# Shaping a nanobody against SufBD

An arginine stands on a helix of the target, a SufBD protein from Bacillota, offering a positive tip for salt bridges and a long stem to pack against. Acidic and hydrophobic side chains lie nearby. No experiments inform what follows: the structures and the effects on binding are all computational predictions.

Target sequence: MNEREELLARLTDRDAKAACAYADAVVAESQESDRYSPYLDDLTALLRHKNSLVRNRAISILAANARWDSKNRYDALMDEFLSHVTDEKPITARRCVQALWSISAAKPNLIPRIRSA

Starting nanobody: QVQLQESGGGLVQAGGSLRLSCAASEHTSSLYKLGWFRQAPGKEREFVAAIDVVAETTYYADSVKGRFTISRDNAKRTQYLQMSSLKPEDTAVYYCAASRRATRYLGEEYFDYWGQGTQVTVSS

Residues are numbered sequentially along each chain, with no antibody numbering scheme. Every substitution is in the binder, and each step is compared with the parent sequence, the best design up to that point.

## 1. Y32H + D52T

In CDR1, binder Y32 lies against target D41, D42 and A45 and hydrogen-bonds to D42. In CDR2, binder D52 forms a salt bridge with that arginine, target R48. Placed in the parent sequence, Y32H + D52T shifts predicted binding very unfavorably. No reliable pose emerges. Histidine's shorter reach and threonine's lack of charge could each be responsible.

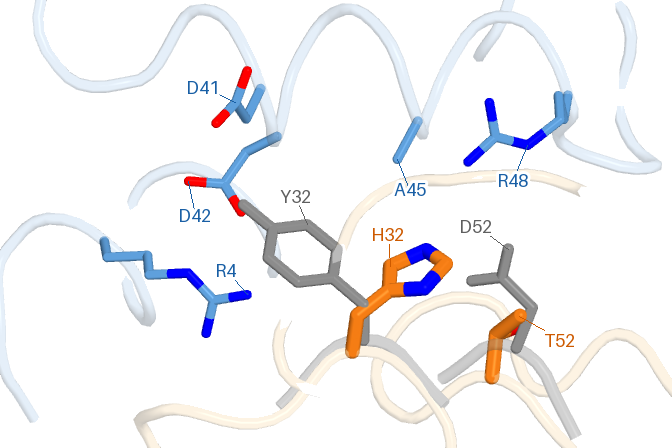
Y32H + D52T laid onto the parent's pose near target D41, D42, A45 and R48, with old side chains gray, new ones orange and target residues blue. Each close-up shows one of several predicted models, with close polar atoms joined by dashes; a bond that most other predictions lack is treated as absent in the text.

## 2. S30E + Y32N

Binder S30 only grazes target R4, while Y32 covers the patch around target D42. With S30E + Y32N, the binder is predicted to bind far less readily. Its placement is uncertain, but asparagine plausibly offers too little surface to replace the ring.

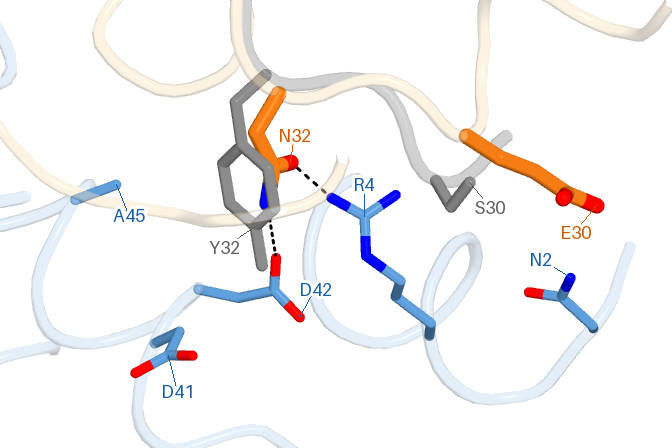
S30E + Y32N near target R4, D41, D42 and A45.

## 3. Y32L + R104G

Besides Y32, this step changes binder R104 in CDR3, which rests on target R48 and forms a salt bridge with target E80. The pair produces a large predicted loss in binding, and the model cannot settle on a complex. Leucine lacks tyrosine's flat ring and hydroxyl, and glycine has no side chain, so neither can yet be singled out.

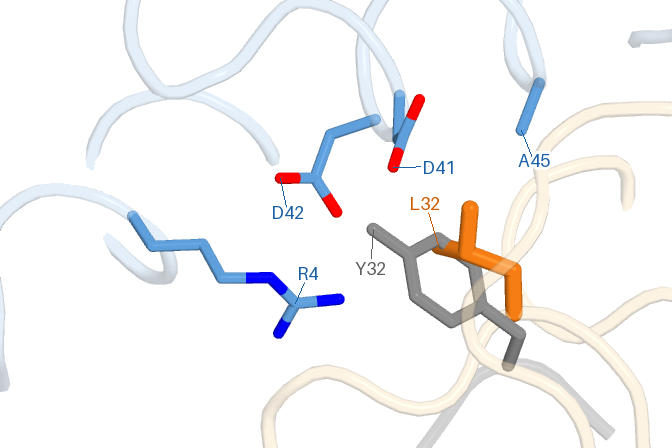
Y32L near target D41, D42 and A45.

## 4. D52N + T57R

Binder D52 pairs with target R48, and binder T57 leans on target K50. Introducing D52N + T57R sharply decreases predicted affinity. There is no trustworthy pose to inspect, but removing an acid and adding a base beside two basic target residues probably makes a poor electrostatic match.

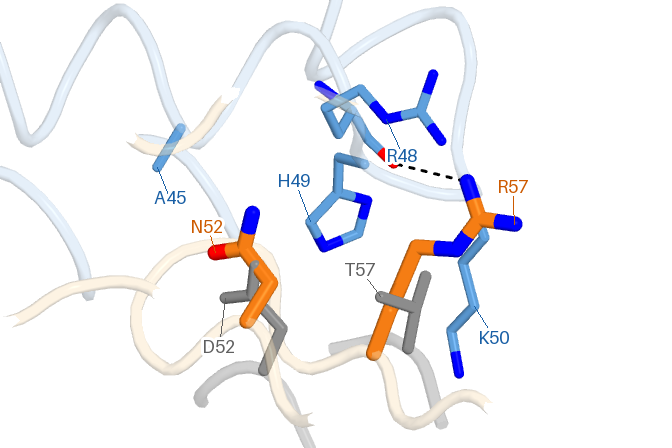
D52N + T57R near target R48, H49 and K50.

## 5. V54I + R104G

Binder V54 sits on a hydrophobic patch made by target L8, A45 and L46, and R104 bridges to target E80. These substitutions shift predicted binding favorably, and the variant becomes the parent sequence.

I54 touches the same residues as valine, perhaps filling the patch better with its extra carbon. G104 gives up the salt bridge and only brushes target R48, while binder S29 stops packing against target E5. Neither substitution can take sole credit, but that bridge is evidently dispensable, which points toward Y32L as the trouble in step 3.

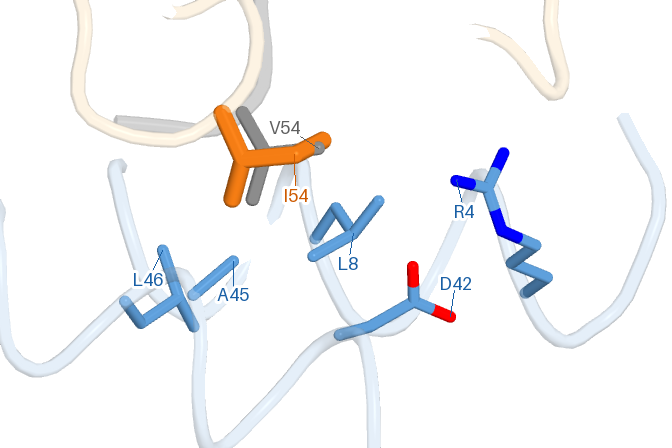
V54I near target L8, A45 and L46.

## 6. S29E + Y32W

Binder S29 makes a backbone hydrogen bond to target R4, and Y32 bonds to target D42. The binder carrying S29E + Y32W is expected to bind much less readily, and no dependable pose is found. Tryptophan may be too bulky here, or the glutamate may be repelled by target E5.

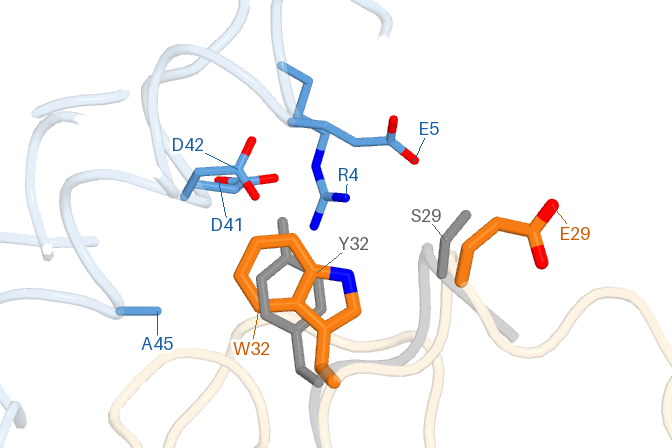
S29E + Y32W near target R4, E5, D41 and D42.

## 7. Y32F + G104P

Binder Y32 both packs and hydrogen-bonds at target D42, whereas G104 hardly meets target R48. Introduced into the parent sequence, Y32F + G104P produces a predicted loss in binding.

F32 keeps the ring's packing but cannot make the hydrogen bond, and P104 now rests against target R48. The missing hydroxyl is a likely cost, although proline also constrains the loop.

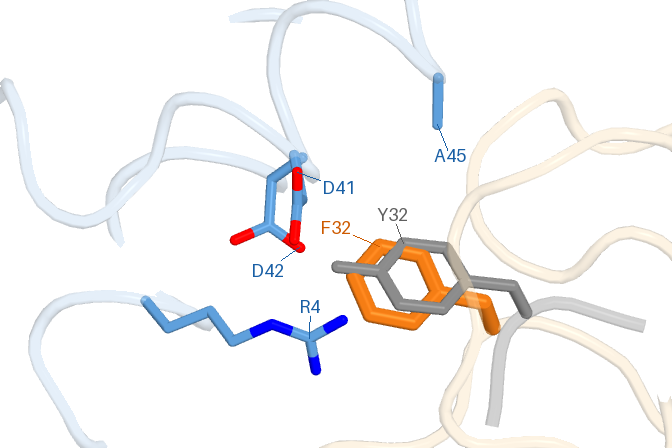
Y32F near target D41, D42 and A45.

## 8. E56Q + T57Y

Binder E56 touches and hydrogen-bonds to target H49, in a loop, and T57 contacts target K50. Introducing E56Q + T57Y greatly decreases predicted affinity. With no convincing complex, the cause stays open: CDR2 both loses a negative charge and gains a bulky ring near basic residues.

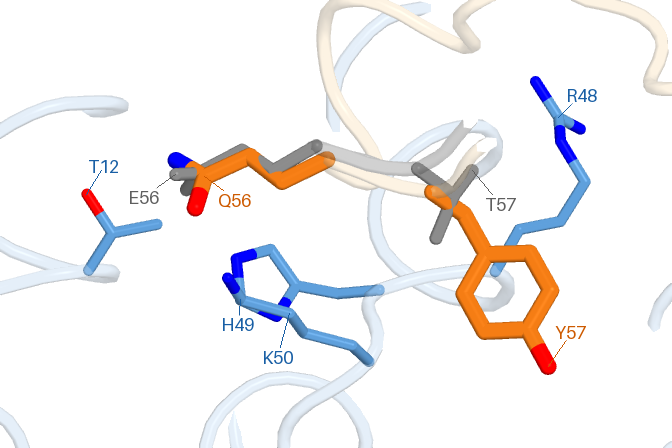
E56Q + T57Y near target R48, H49 and K50.

## 9. Y32K + A102Q

Binder Y32 and A102 both pack against target D41, and A102 also makes a backbone hydrogen bond to target R48. Together, the substitutions shift predicted binding very unfavorably, leaving the pose unresolved. Lysine might seem suited to the target's aspartates, but charge probably cannot replace the ring, and glutamine may crowd the space alanine occupies.

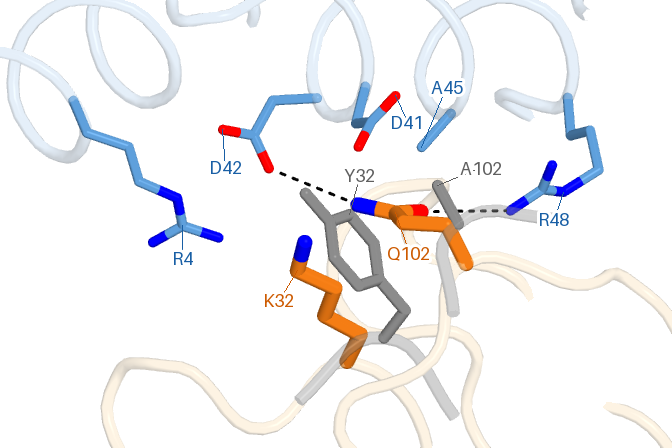
Y32K + A102Q near target D41, D42, A45 and R48.

## 10. D52N + G104R

Binder D52 holds its salt bridge to target R48, which G104 just skims. With D52N + G104R, the binder is predicted to bind far less readily and has no credible placement. The starting design docks with R104, and D52N also appears in step 4, so suspicion falls on the lost negative charge.

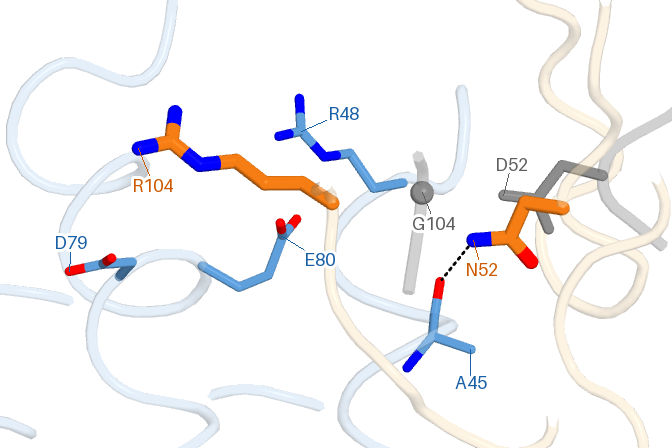
D52N + G104R near target R48, D79 and E80.

## 11. I54E + A55Q

Binder I54 occupies the hydrophobic patch, while A55 lies against target R48 and shares a backbone hydrogen bond with target K50. This pair produces a large predicted loss in binding, with no well-defined complex. Burying a carboxylate against leucines is likely costly, and glutamine's bulk may add to the penalty.

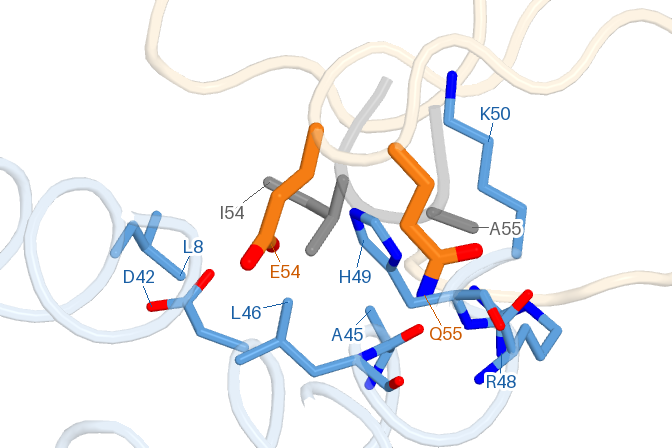
I54E + A55Q laid onto the parent's pose near target L8, A45, L46, R48 and K50.

## 12. Y32F + T103S

Binder Y32 donates its hydrogen bond to target D42, and T103 makes only glancing contact with target R48. Introducing Y32F + T103S decreases predicted affinity.

S103 remains as peripheral as threonine, while F32 again packs without the hydrogen bond. The same result with different partners, here and in step 7, suggests that the hydroxyl matters.

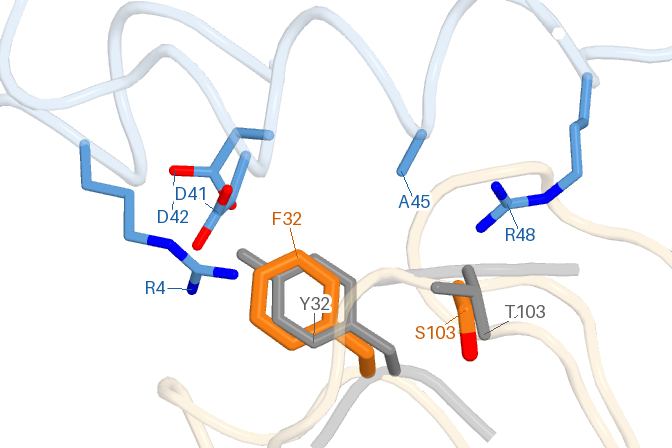
Y32F + T103S near target D41, D42, A45 and R48.

## 13. S29N + G104E

Binder S29 bonds through its backbone to target R4, and G104 sits at the edge of target R48. Placed in the parent sequence, S29N + G104E shifts predicted binding unfavorably.

N29 keeps that bond and gains packing and a hydrogen bond with target E5. E104 packs against target R48 but brings its charge close to target E80. Repulsion between the glutamates may outweigh the added contacts.

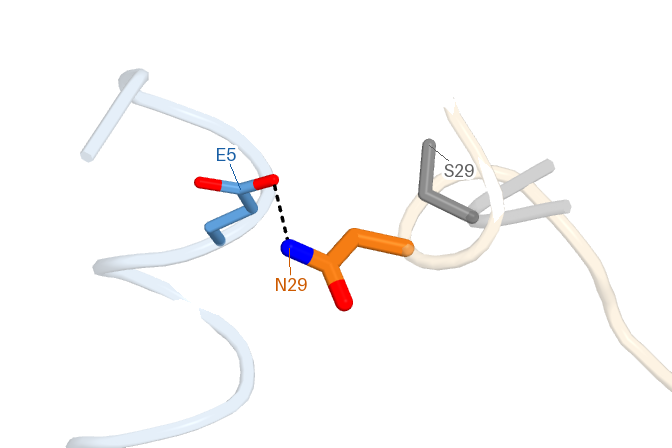
S29N beside target E5.

## 14. D52E + T57N

Binder D52 reaches target R48 through a salt bridge, and T57 rests on target K50. With D52E + T57N, the binder is predicted to bind much more readily, and this becomes the parent sequence.

E52 keeps the bridge and also packs along target R48, while N57 hydrogen-bonds to that arginine's backbone. Binder I54 gains contact with target D42, A102 gains target T44, and the G104 backbone bonds to target E80. Binder S29 loses its bond to target R4, and E56 leaves target H49. The binder seems to reseat around a better-held arginine, though the two substitutions' shares cannot be separated.

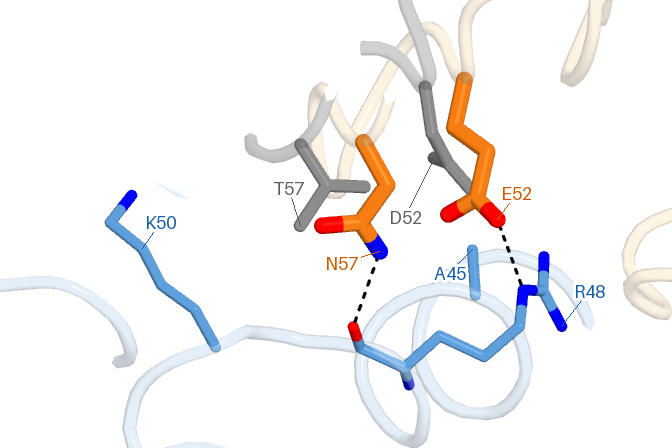
D52E + T57N near target A45, R48 and K50.

## 15. I54V + T103V

Binder I54 now touches target L8, D42, A45 and L46, while T103 lightly brushes target T44, R48, A76, L77 and E80. The pair produces a predicted loss in binding.

V54 no longer reaches target L8 or D42, and V103 drifts from target A76 and L77. Poorer filling of the patch would agree with step 5, though threonine's lost hydroxyl may also count.

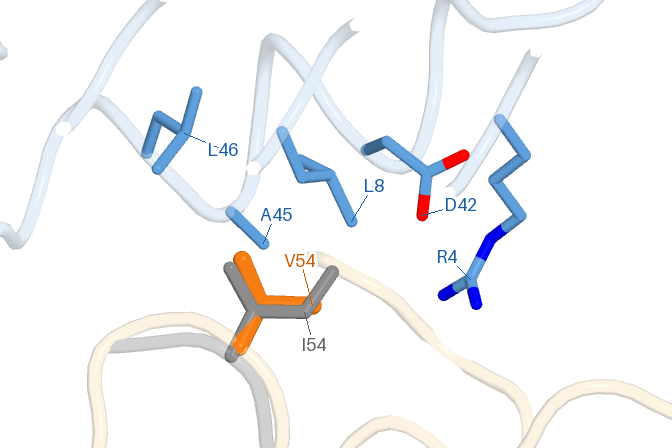
I54V near target L8, D42, A45 and L46.

## 16. I54F + A102W

Binder I54 fills the hydrophobic patch, and A102 fits against target D41 and T44, with its backbone bonded to target R48. Introducing I54F + A102W steeply decreases predicted affinity.

F54 retains only target L8. W102 spreads onto target A45 and E80 but loses the bond to R48, and binder G104 loses its bond to E80. Binder A55 and E56 regain hydrogen bonds to target K50 and H49. The large rings probably push the binder out of its close fit.

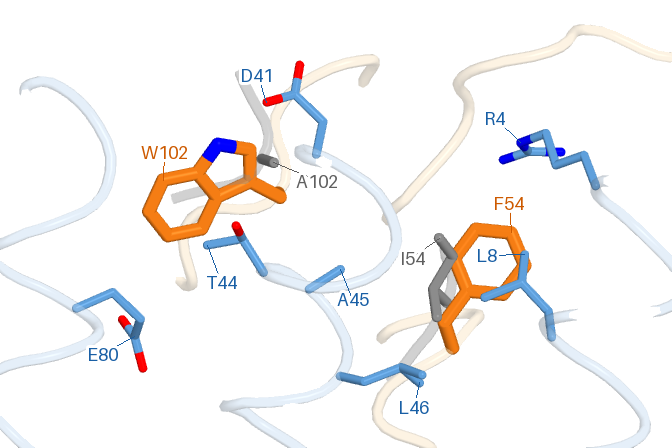
I54F + A102W near target L8, D41, T44, A45, L46 and E80.

## What the predictions favor

The best design comes from step 14 and carries D52E + V54I + T57N + R104G. It is predicted to bind far better than the start, with moderate confidence in the modelled interface.

Final nanobody: QVQLQESGGGLVQAGGSLRLSCAASEHTSSLYKLGWFRQAPGKEREFVAAIEVIAENTYYADSVKGRFTISRDNAKRTQYLQMSSLKPEDTAVYYCAASRRATGYLGEEYFDYWGQGTQVTVSS

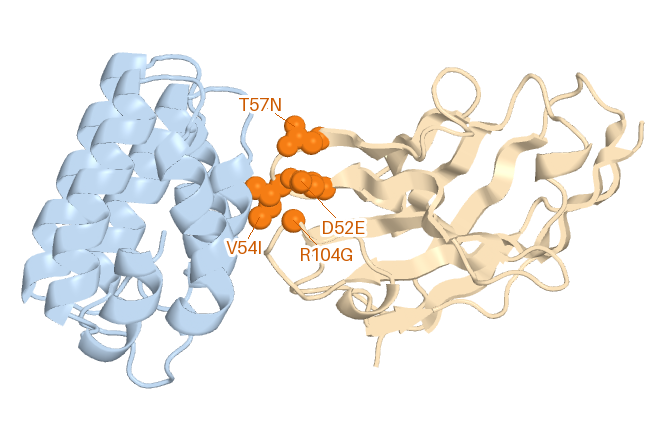
The whole final complex, with the target pale blue, the binder pale orange and side chains that differ from the start as orange spheres.

The predictions favor a binder that surrounds target R48: glutamate at 52 for charge and packing, asparagine at 57 for the arginine's backbone, and small alanines at 55 and 102. On the target's L8, A45 and L46 patch, they favor isoleucine at binder position 54. At 32 they favor tyrosine, whose ring covers target D41, D42 and A45 while its hydroxyl bonds to D42. Glycine serves at 104, where the backbone can reach target E80.

Because substitutions come in pairs, the cautions are inferences. The predictions argue against replacing binder Y32, neutralizing position 52, putting a charge or large ring at 54, enlarging 57 or 102 greatly, and placing an acid at 104 beside target E80. Close fit around the arginine and the hydrophobic patch appears to matter more than extra contacts at the rim.